User: The target is bacterial small ribosomal subunit protein bS6.

Target sequence: MRAYELVLVLKTSLSESQQKKILDGVKTLLKGVKKIKENVLGQKPLSYPIKKETAGVYIDWSFEMDSIPTDFEKKLLVNDDVLRHLLIRRK

Starting minibinder: GKEALIKIILRVLDKKGFPLKDRLVKKGDEFSAWDSEYGSVKLRVIDVKDPNNIDLEFTEQRDKNGNEVDEETFEKTLEEIEKKLNQ

This is the structural model for those sequences.
């Protein structure tokens, strides 16, 4: 069992329901996760545009899992609505 | 060198909204970060002297197409990004 933190940066053009759909999809990729502590950090300007976006919605997830699927980050990379991510695996 | 690369990535992460000093990192923690401009990087925390003095090592670096790149090439990419961030 390992502690993880994931920061996701989403497009600001997404509605709340679209954001929830994206986040539910990401949670599905974390198969077996029990509890995610979600902290919505809010909209922050980007220091320069990403995919023509000038701001992003920052969401922080804290959770525990034995391991993250090896293709998880690749699946995040192909999602056009996810502008950036940071994944932390605690010791 | 590796020291220069680590200093650059820490500044780039900070400017992209991921300052490690605010994350309360510990020795042995591992980080994966992705950005459409530099690609991806994996780092390990070697030592934490204080929140502003963190020793890191790279364990992986890839370009924006997903290909492994050497440290020198990745450093040049980060230098270009940092110049844009400082404008």
């Amino acid at each position: 069992m390992r502690a993880y933190e994931l920061v996701l940066v989403l497009k600001t053009s997404l509605s709340e329901s679209q954001q929830k759909k994206i986040l539910d999809g990401v949670k599905t990729l974390l198969k077996g996760v029990k509890k995610i502590k979600e902290n919505v950090l809010g909209q922050k300007p980007l220091s320069y545009p990403i995919k023509k976006e000038t701001a992003g919605v920052y969401i922080d997830w804290s959770f525990e899992m034995d391991s993250i699927p090896t293709d998880f980050e690749k699946k995040l990379l192909v999602n056009d609505d996810v502008l950036r991510h940071l994944l932390i695996r605690r010791k | 060198g590796k020291e220069a690369l680590i200093k650059i990535i820490l500044r780039v992460l900070d400017k992209k909204g991921f300052p490690l000093k605010d994350r309360l990192v510990k020795k042995g923690d591992e980080f994966s970060a992705w950005d459409s401009e530099y690609g991806s990087v994996k780092l390990r925390v070697i030592d934490v002297k204080d929140p502003n003095n963190i020793d890191l090592e790279f364990t992986e670096q890839r370009d924006k197409n997903g290909n492994e790149v050497d440290e020198e090439t990745f450093e040049k990419t980060l230098e270009e990004i940092e110049k844009k961030l400082n404008q």

Advisor: Every structure and binding outcome discussed here is computed rather than measured.

User: What happens if the binder swaps lysine 26 to tyrosine, phenylalanine 31 to lysine and leucine 85 to methionine?

Advisor: Predicted affinity falls sharply, and no reliable pose emerges. In the starting binder, strand residue Phe31 rests against target Ile88, Leu85 meets target Tyr48, and Lys26 grazes target Arg90. A charge beside nonpolar Ile88 may be costly, but no swap can be blamed individually.

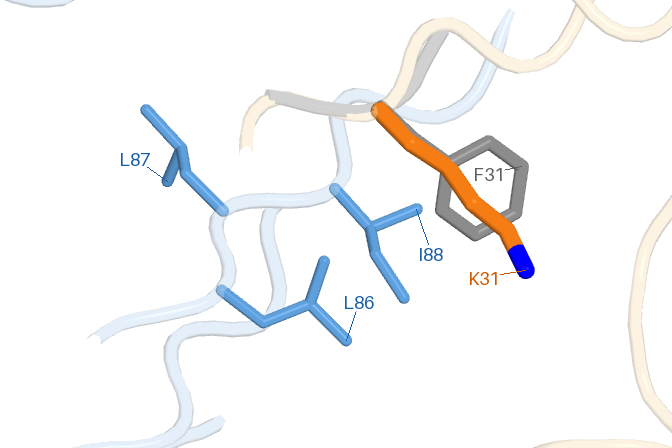
Phenylalanine 31 to lysine near target Leu86, Leu87 and Ile88, with the old side chain gray, the new one orange and target residues blue. These views use one predicted model apiece and draw its polar contacts as dashes; the discussion ignores those that don't recur across predictions.

User: What about glycine 17 to valine, in the first helix?

Advisor: Predicted affinity rises, making this the working design. Glycine hardly reaches target Tyr58, whereas valine lies against Tyr58 and Arg84 and forms a backbone hydrogen bond to Tyr58. The added nonpolar surface plausibly outweighs binder Lys16 losing contact with Arg84.

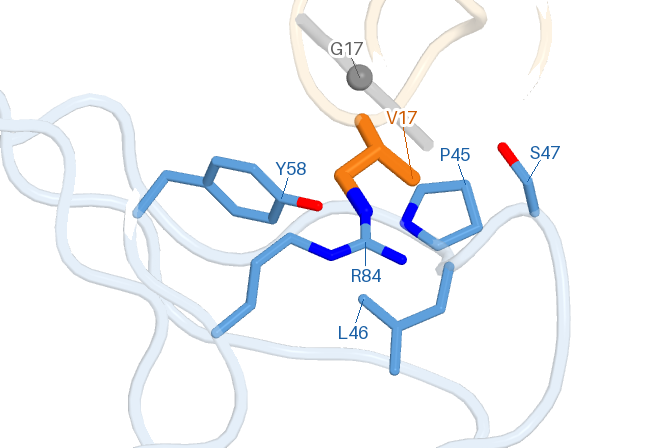
Glycine 17 to valine near target Tyr58 and Arg84.

User: And serine 32 to aspartate with leucine 85 to phenylalanine?

Advisor: The pair is predicted to be deleterious. Binder Ser32 hydrogen-bonds to target Glu73 and pairs with the backbone of Leu87. Aspartate instead pairs with target Arg89 and forms salt bridges to Arg89 and Lys91. Repulsion from Glu73 may drive this slip in strand alignment. Binder position 85 keeps its partners.

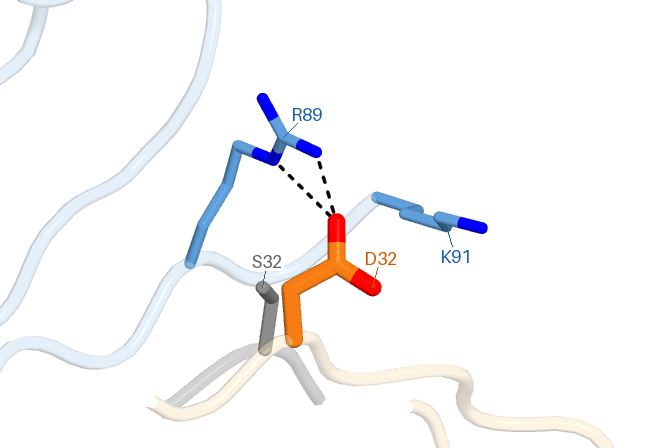
Serine 32 to aspartate near target Arg89 and Lys91, with the old binder overlaid on the new pose.

User: How about phenylalanine 31 to isoleucine, tryptophan 34 to glutamine and serine 36 to lysine?

Advisor: Together they are predicted to be beneficial, and all carry forward. Unlike serine, loop residue Lys36 settles against target Ile50, Lys51 and Leu83 and hydrogen-bonds to the backbone of Leu77 and Asn79. Binder Gln34 retains target Leu77 and His85, while Ile31 makes less contact than phenylalanine. Lysine may supply the gain, though its effect is not isolated.

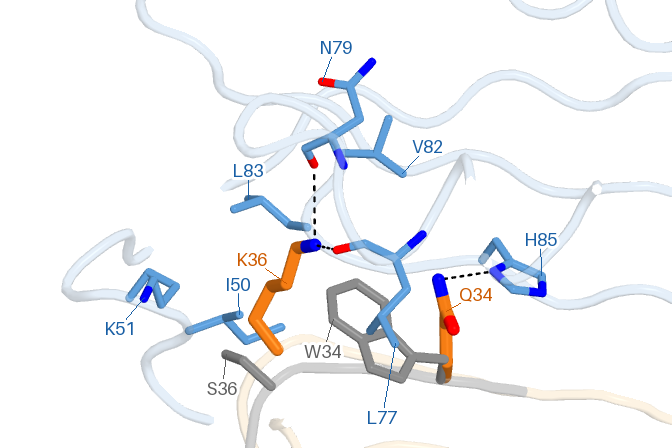
Tryptophan 34 to glutamine and serine 36 to lysine near target Ile50, Leu77, Leu83 and His85.

User: What does reverting valine 17 to glycine do?

Advisor: Predicted affinity holds steady, and valine stays. In this background valine only brushes target Tyr58 and Arg84, and with glycine, binder Lys15 and Lys16 gain backbone hydrogen bonds to the target. Valine's value seems to depend on context.

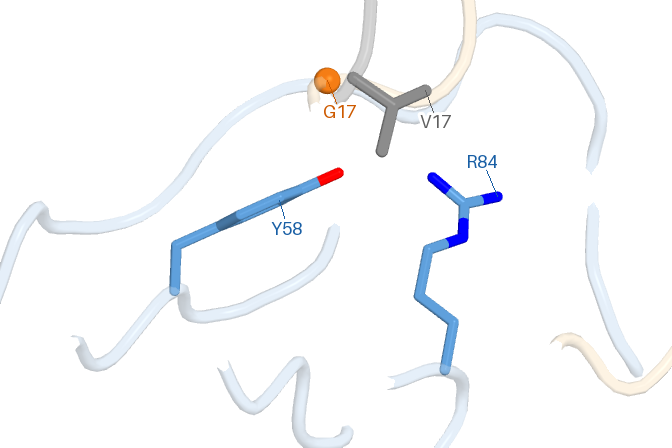
Valine 17 to glycine beside target Tyr58 and Arg84.

User: And glutamine 34 to isoleucine?

Advisor: This swap is predicted to be neutral, so glutamine remains. Isoleucine loses the side-chain hydrogen bond to target His85 but keeps the backbone pairing and adds contact with Glu73. The lost bond appears dispensable or compensated.

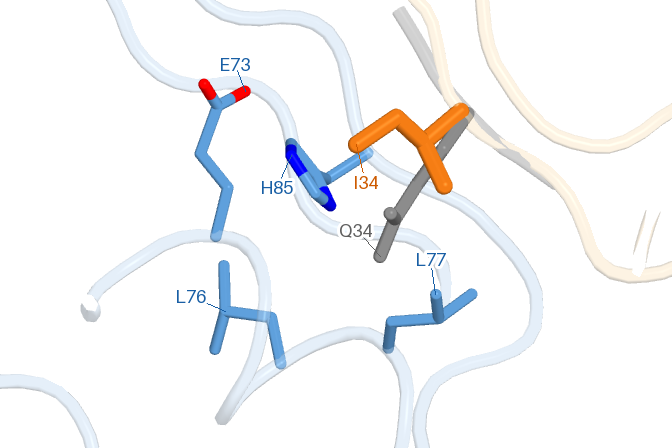
Glutamine 34 to isoleucine near target Glu73, Leu77 and His85.

User: How does arginine 23 to glutamine fare?

Advisor: Predicted affinity falls. From its binder loop, Arg23 forms salt bridges with target Glu5 and Asp60 and leans on Ile88. Glutamine makes no lasting contact, probably because it lacks the reach and charge this acidic patch calls for.

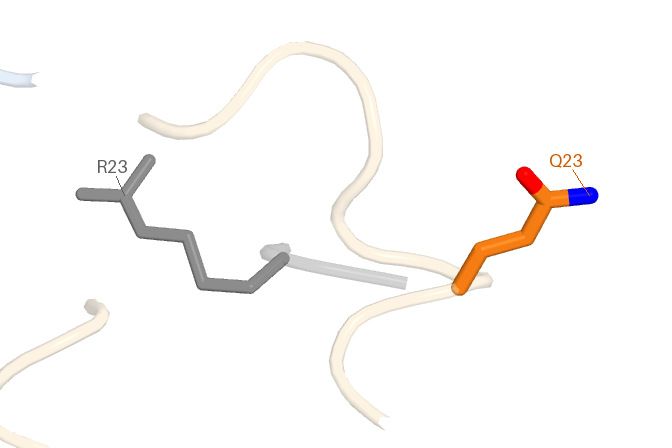
Arginine 23 to glutamine, with the old binder overlaid on the new pose.

User: What about glutamine 34 to tryptophan?

Advisor: Predicted affinity is essentially unchanged, and the working design keeps glutamine. Tryptophan preserves the contacts with target Leu77 and His85 and also reaches Glu73, so extra bulk seems tolerated but unrewarded.

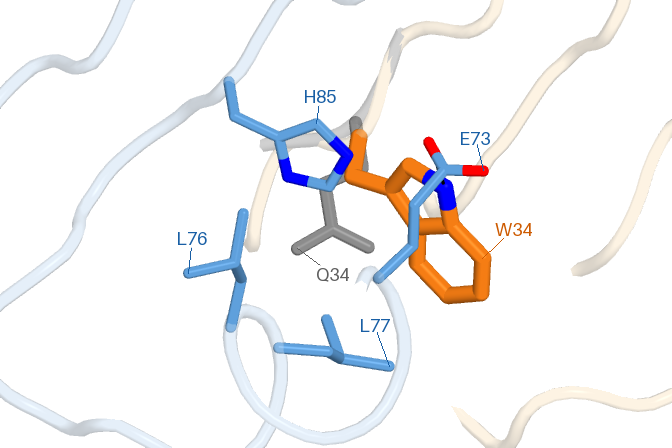
Glutamine 34 to tryptophan near target Glu73, Leu77 and His85.

User: Suppose a variant takes lysine 36 to valine and lysine 64 to phenylalanine?

Advisor: It is predicted to be deleterious. Valine gives up lysine's packing and hydrogen bonds to the target backbone, and neighbouring binder Asp35 loses target Tyr48 and Ile50. Loop position 64 is peripheral with either residue, so position 36 is the likelier cause.

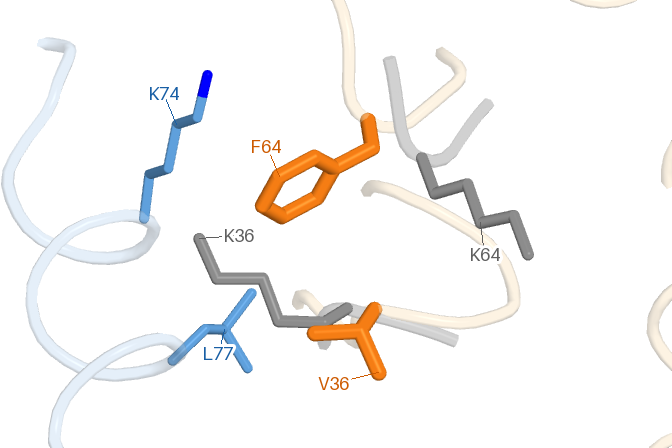
Lysine 36 to valine and lysine 64 to phenylalanine near target Lys74 and Leu77, with the old binder overlaid on the new pose.

User: And leucine 85 to isoleucine, in the second helix?

Advisor: Predicted affinity rises, and isoleucine joins the working design. Both side chains sit against target Ser47 and Tyr48, so the contacts do not explain the gain.

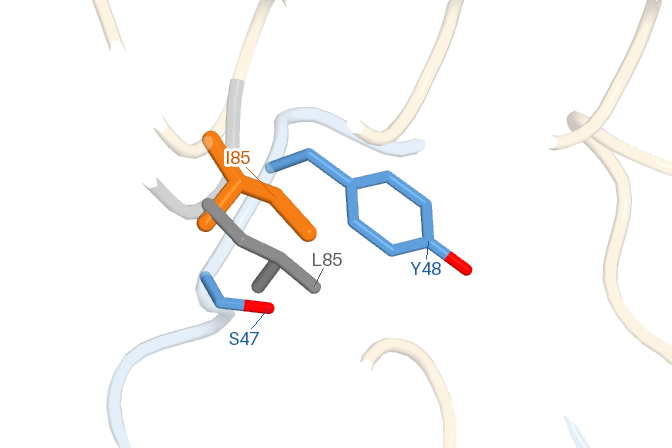
Leucine 85 to isoleucine beside target Ser47 and Tyr48.

User: What of valine 25 to leucine, aspartate 29 to tyrosine and glutamine 34 to glutamate?

Advisor: This variant is predicted to be strongly deleterious, and the binder cannot be placed with confidence. Tyrosine cannot replace Asp29's salt bridge to target Arg90, glutamate may repel target Glu73, and leucine may disturb Val25's fit against target Ile88. Any of these could contribute.

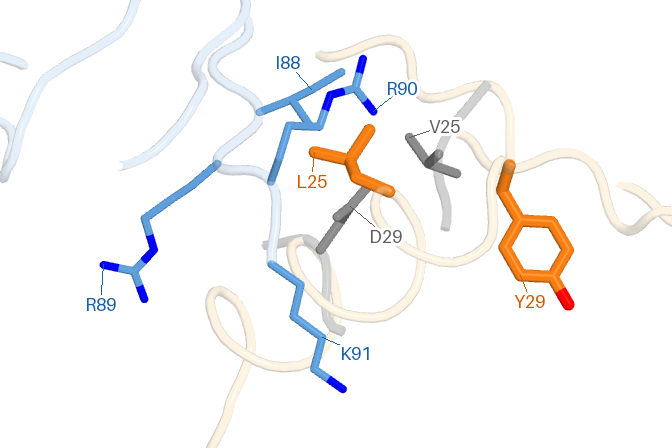
Aspartate 29 to tyrosine and valine 25 to leucine near target Ile88 and Arg90, with the variant overlaid on the earlier pose.

User: How about serine 32 to alanine with lysine 36 to asparagine?

Advisor: The combination is predicted to be beneficial, and both swaps are kept. Binder Ala32 still pairs with the backbone of target Leu87 but drops the hydrogen bond to Glu73. Binder Asn36 trades lysine's broad network for packing and a hydrogen bond with target Lys51. These contacts offer no clear reason for the gain.

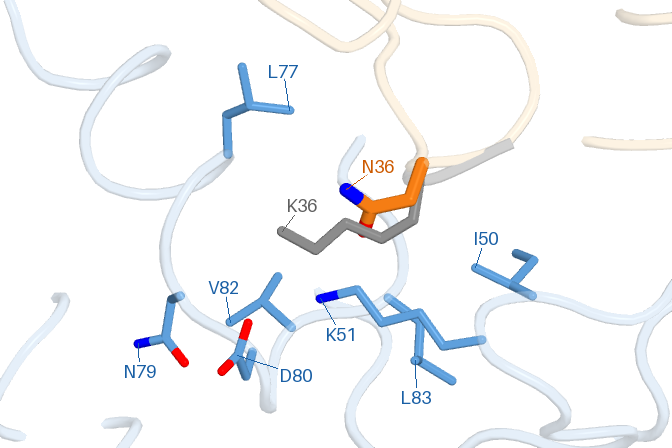
Lysine 36 to asparagine near target Ile50, Lys51 and Leu83.

User: What does alanine 32 to serine do on its own?

Advisor: Predicted affinity falls, even though the hydrogen bond to target Glu73 returns. Alanine therefore contributes in its own right. Perhaps that bond does not repay the cost of stripping water from serine's hydroxyl.

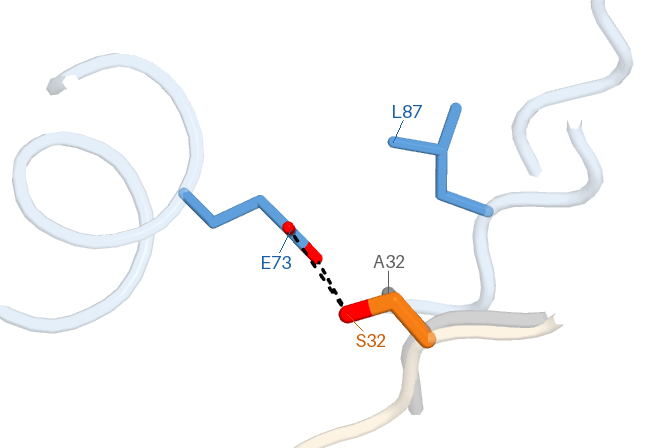
Alanine 32 to serine beside target Glu73 and Leu87.

User: And glutamate 30 to methionine, alanine 32 to glutamate and lysine 42 to leucine?

Advisor: Predicted affinity falls steeply. Salt bridges vanish between binder Glu30 and target Arg89, and between Lys42, on the binder's second strand, and target Glu73. The new Glu32 also puts negative charge beside Glu73. Poorer charge matching is a likely explanation.

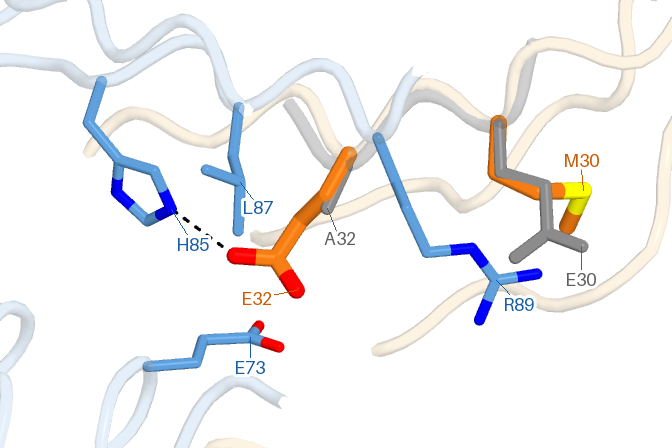
Alanine 32 to glutamate and glutamate 30 to methionine near target Glu73, His85 and Arg89.

User: What about glutamate 30 to leucine with glutamine 34 to lysine?

Advisor: The pair is predicted to be highly deleterious. Both keep their backbone pairing, but the salt bridge to target Arg89 is again lost. Binder Lys34 has the same partners as glutamine, which points toward position 30 without proving it responsible.

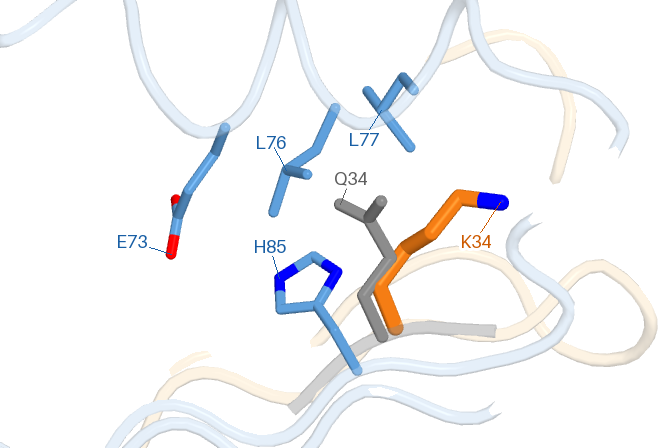
Glutamine 34 to lysine near target Glu73, Leu77 and His85.

User: How do alanine 32 to phenylalanine and lysine 64 to leucine fare?

Advisor: There is a large fall in predicted affinity. Binder Phe32 keeps the pairing with target Leu87 and adds contact with Glu73 and His85, while position 64 still only skims target Leu77. The ring may crowd these polar residues or shield them from water.

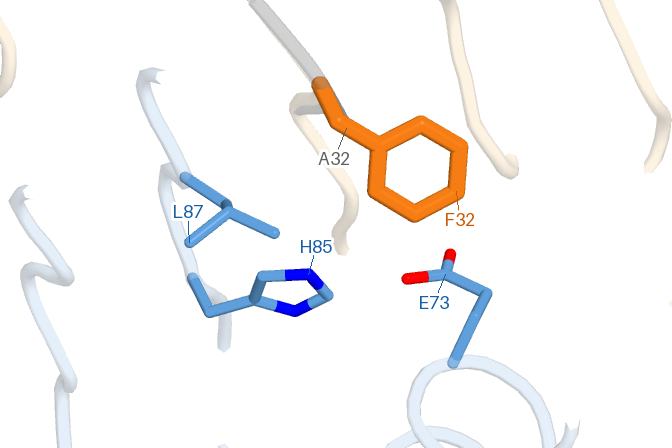
Alanine 32 to phenylalanine near target Glu73, His85 and Leu87.

User: And lysine 16 to leucine, alanine 32 to serine and asparagine 36 to lysine?

Advisor: Predicted affinity falls a long way. Binder position 16 loses its backbone hydrogen bond to target Ser47 and instead engages Tyr48, Tyr58 and Arg84, while binder Phe18 leaves target Leu86. Binder Ser32 and Lys36 largely recover their earlier contacts. Undoing that favorable pair of swaps probably explains part of the fall; leucine's share is unclear.

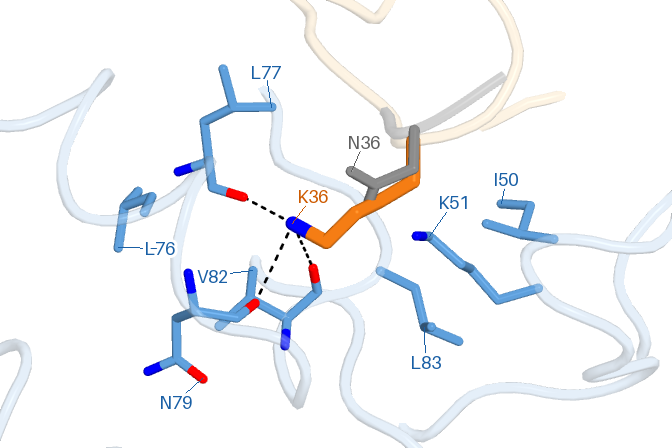
Asparagine 36 to lysine near target Ile50, Lys51, Leu77 and Leu83.

User: Which design ranks highest, and what does this target want?

Advisor: The working design with Val17, Ile31, Ala32, Gln34, Asn36 and Ile85 leads, with predicted affinity far above the start.

Its sequence: GKEALIKIILRVLDKKVFPLKDRLVKKGDEIAAQDNEYGSVKLRVIDVKDPNNIDLEFTEQRDKNGNEVDEETFEKTLEEIEKKINQ

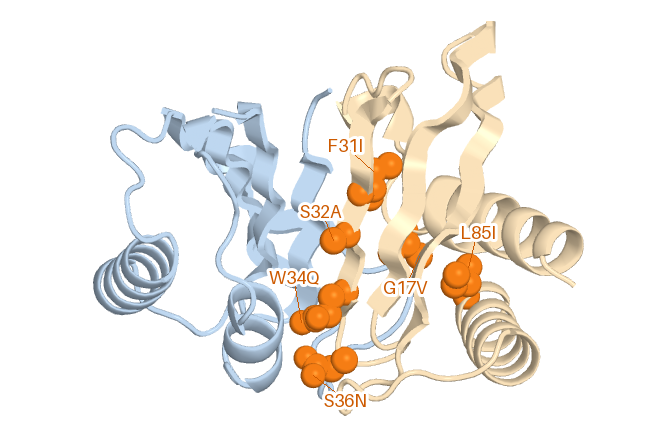
The whole final complex, with the target pale blue, the binder pale orange and side chains that differ from the start as orange spheres.

The predictions favor a binder strand whose positions 30, 32 and 34 pair with the backbone of target Arg89, Leu87 and His85. Alanine suits position 32 best among the residues tried, while position 34 accepts glutamine, isoleucine or tryptophan.

Around that strand, they favor complementary charges, most clearly binder Arg23 against target Glu5 and Asp60. Combined swaps also support binder Asp29, Glu30 and Lys42 facing target Arg90, Arg89 and Glu73, respectively. Near target Tyr48, isoleucine is preferred to leucine at binder position 85, and valine at 17 helps in one background. A polar residue appears to suit position 36.

The changes to avoid, by these predictions, are removing those salt bridges and, probably, placing an acidic or bulky side chain at position 32. Charged residues at 34 also warrant caution, although they appear only alongside other swaps.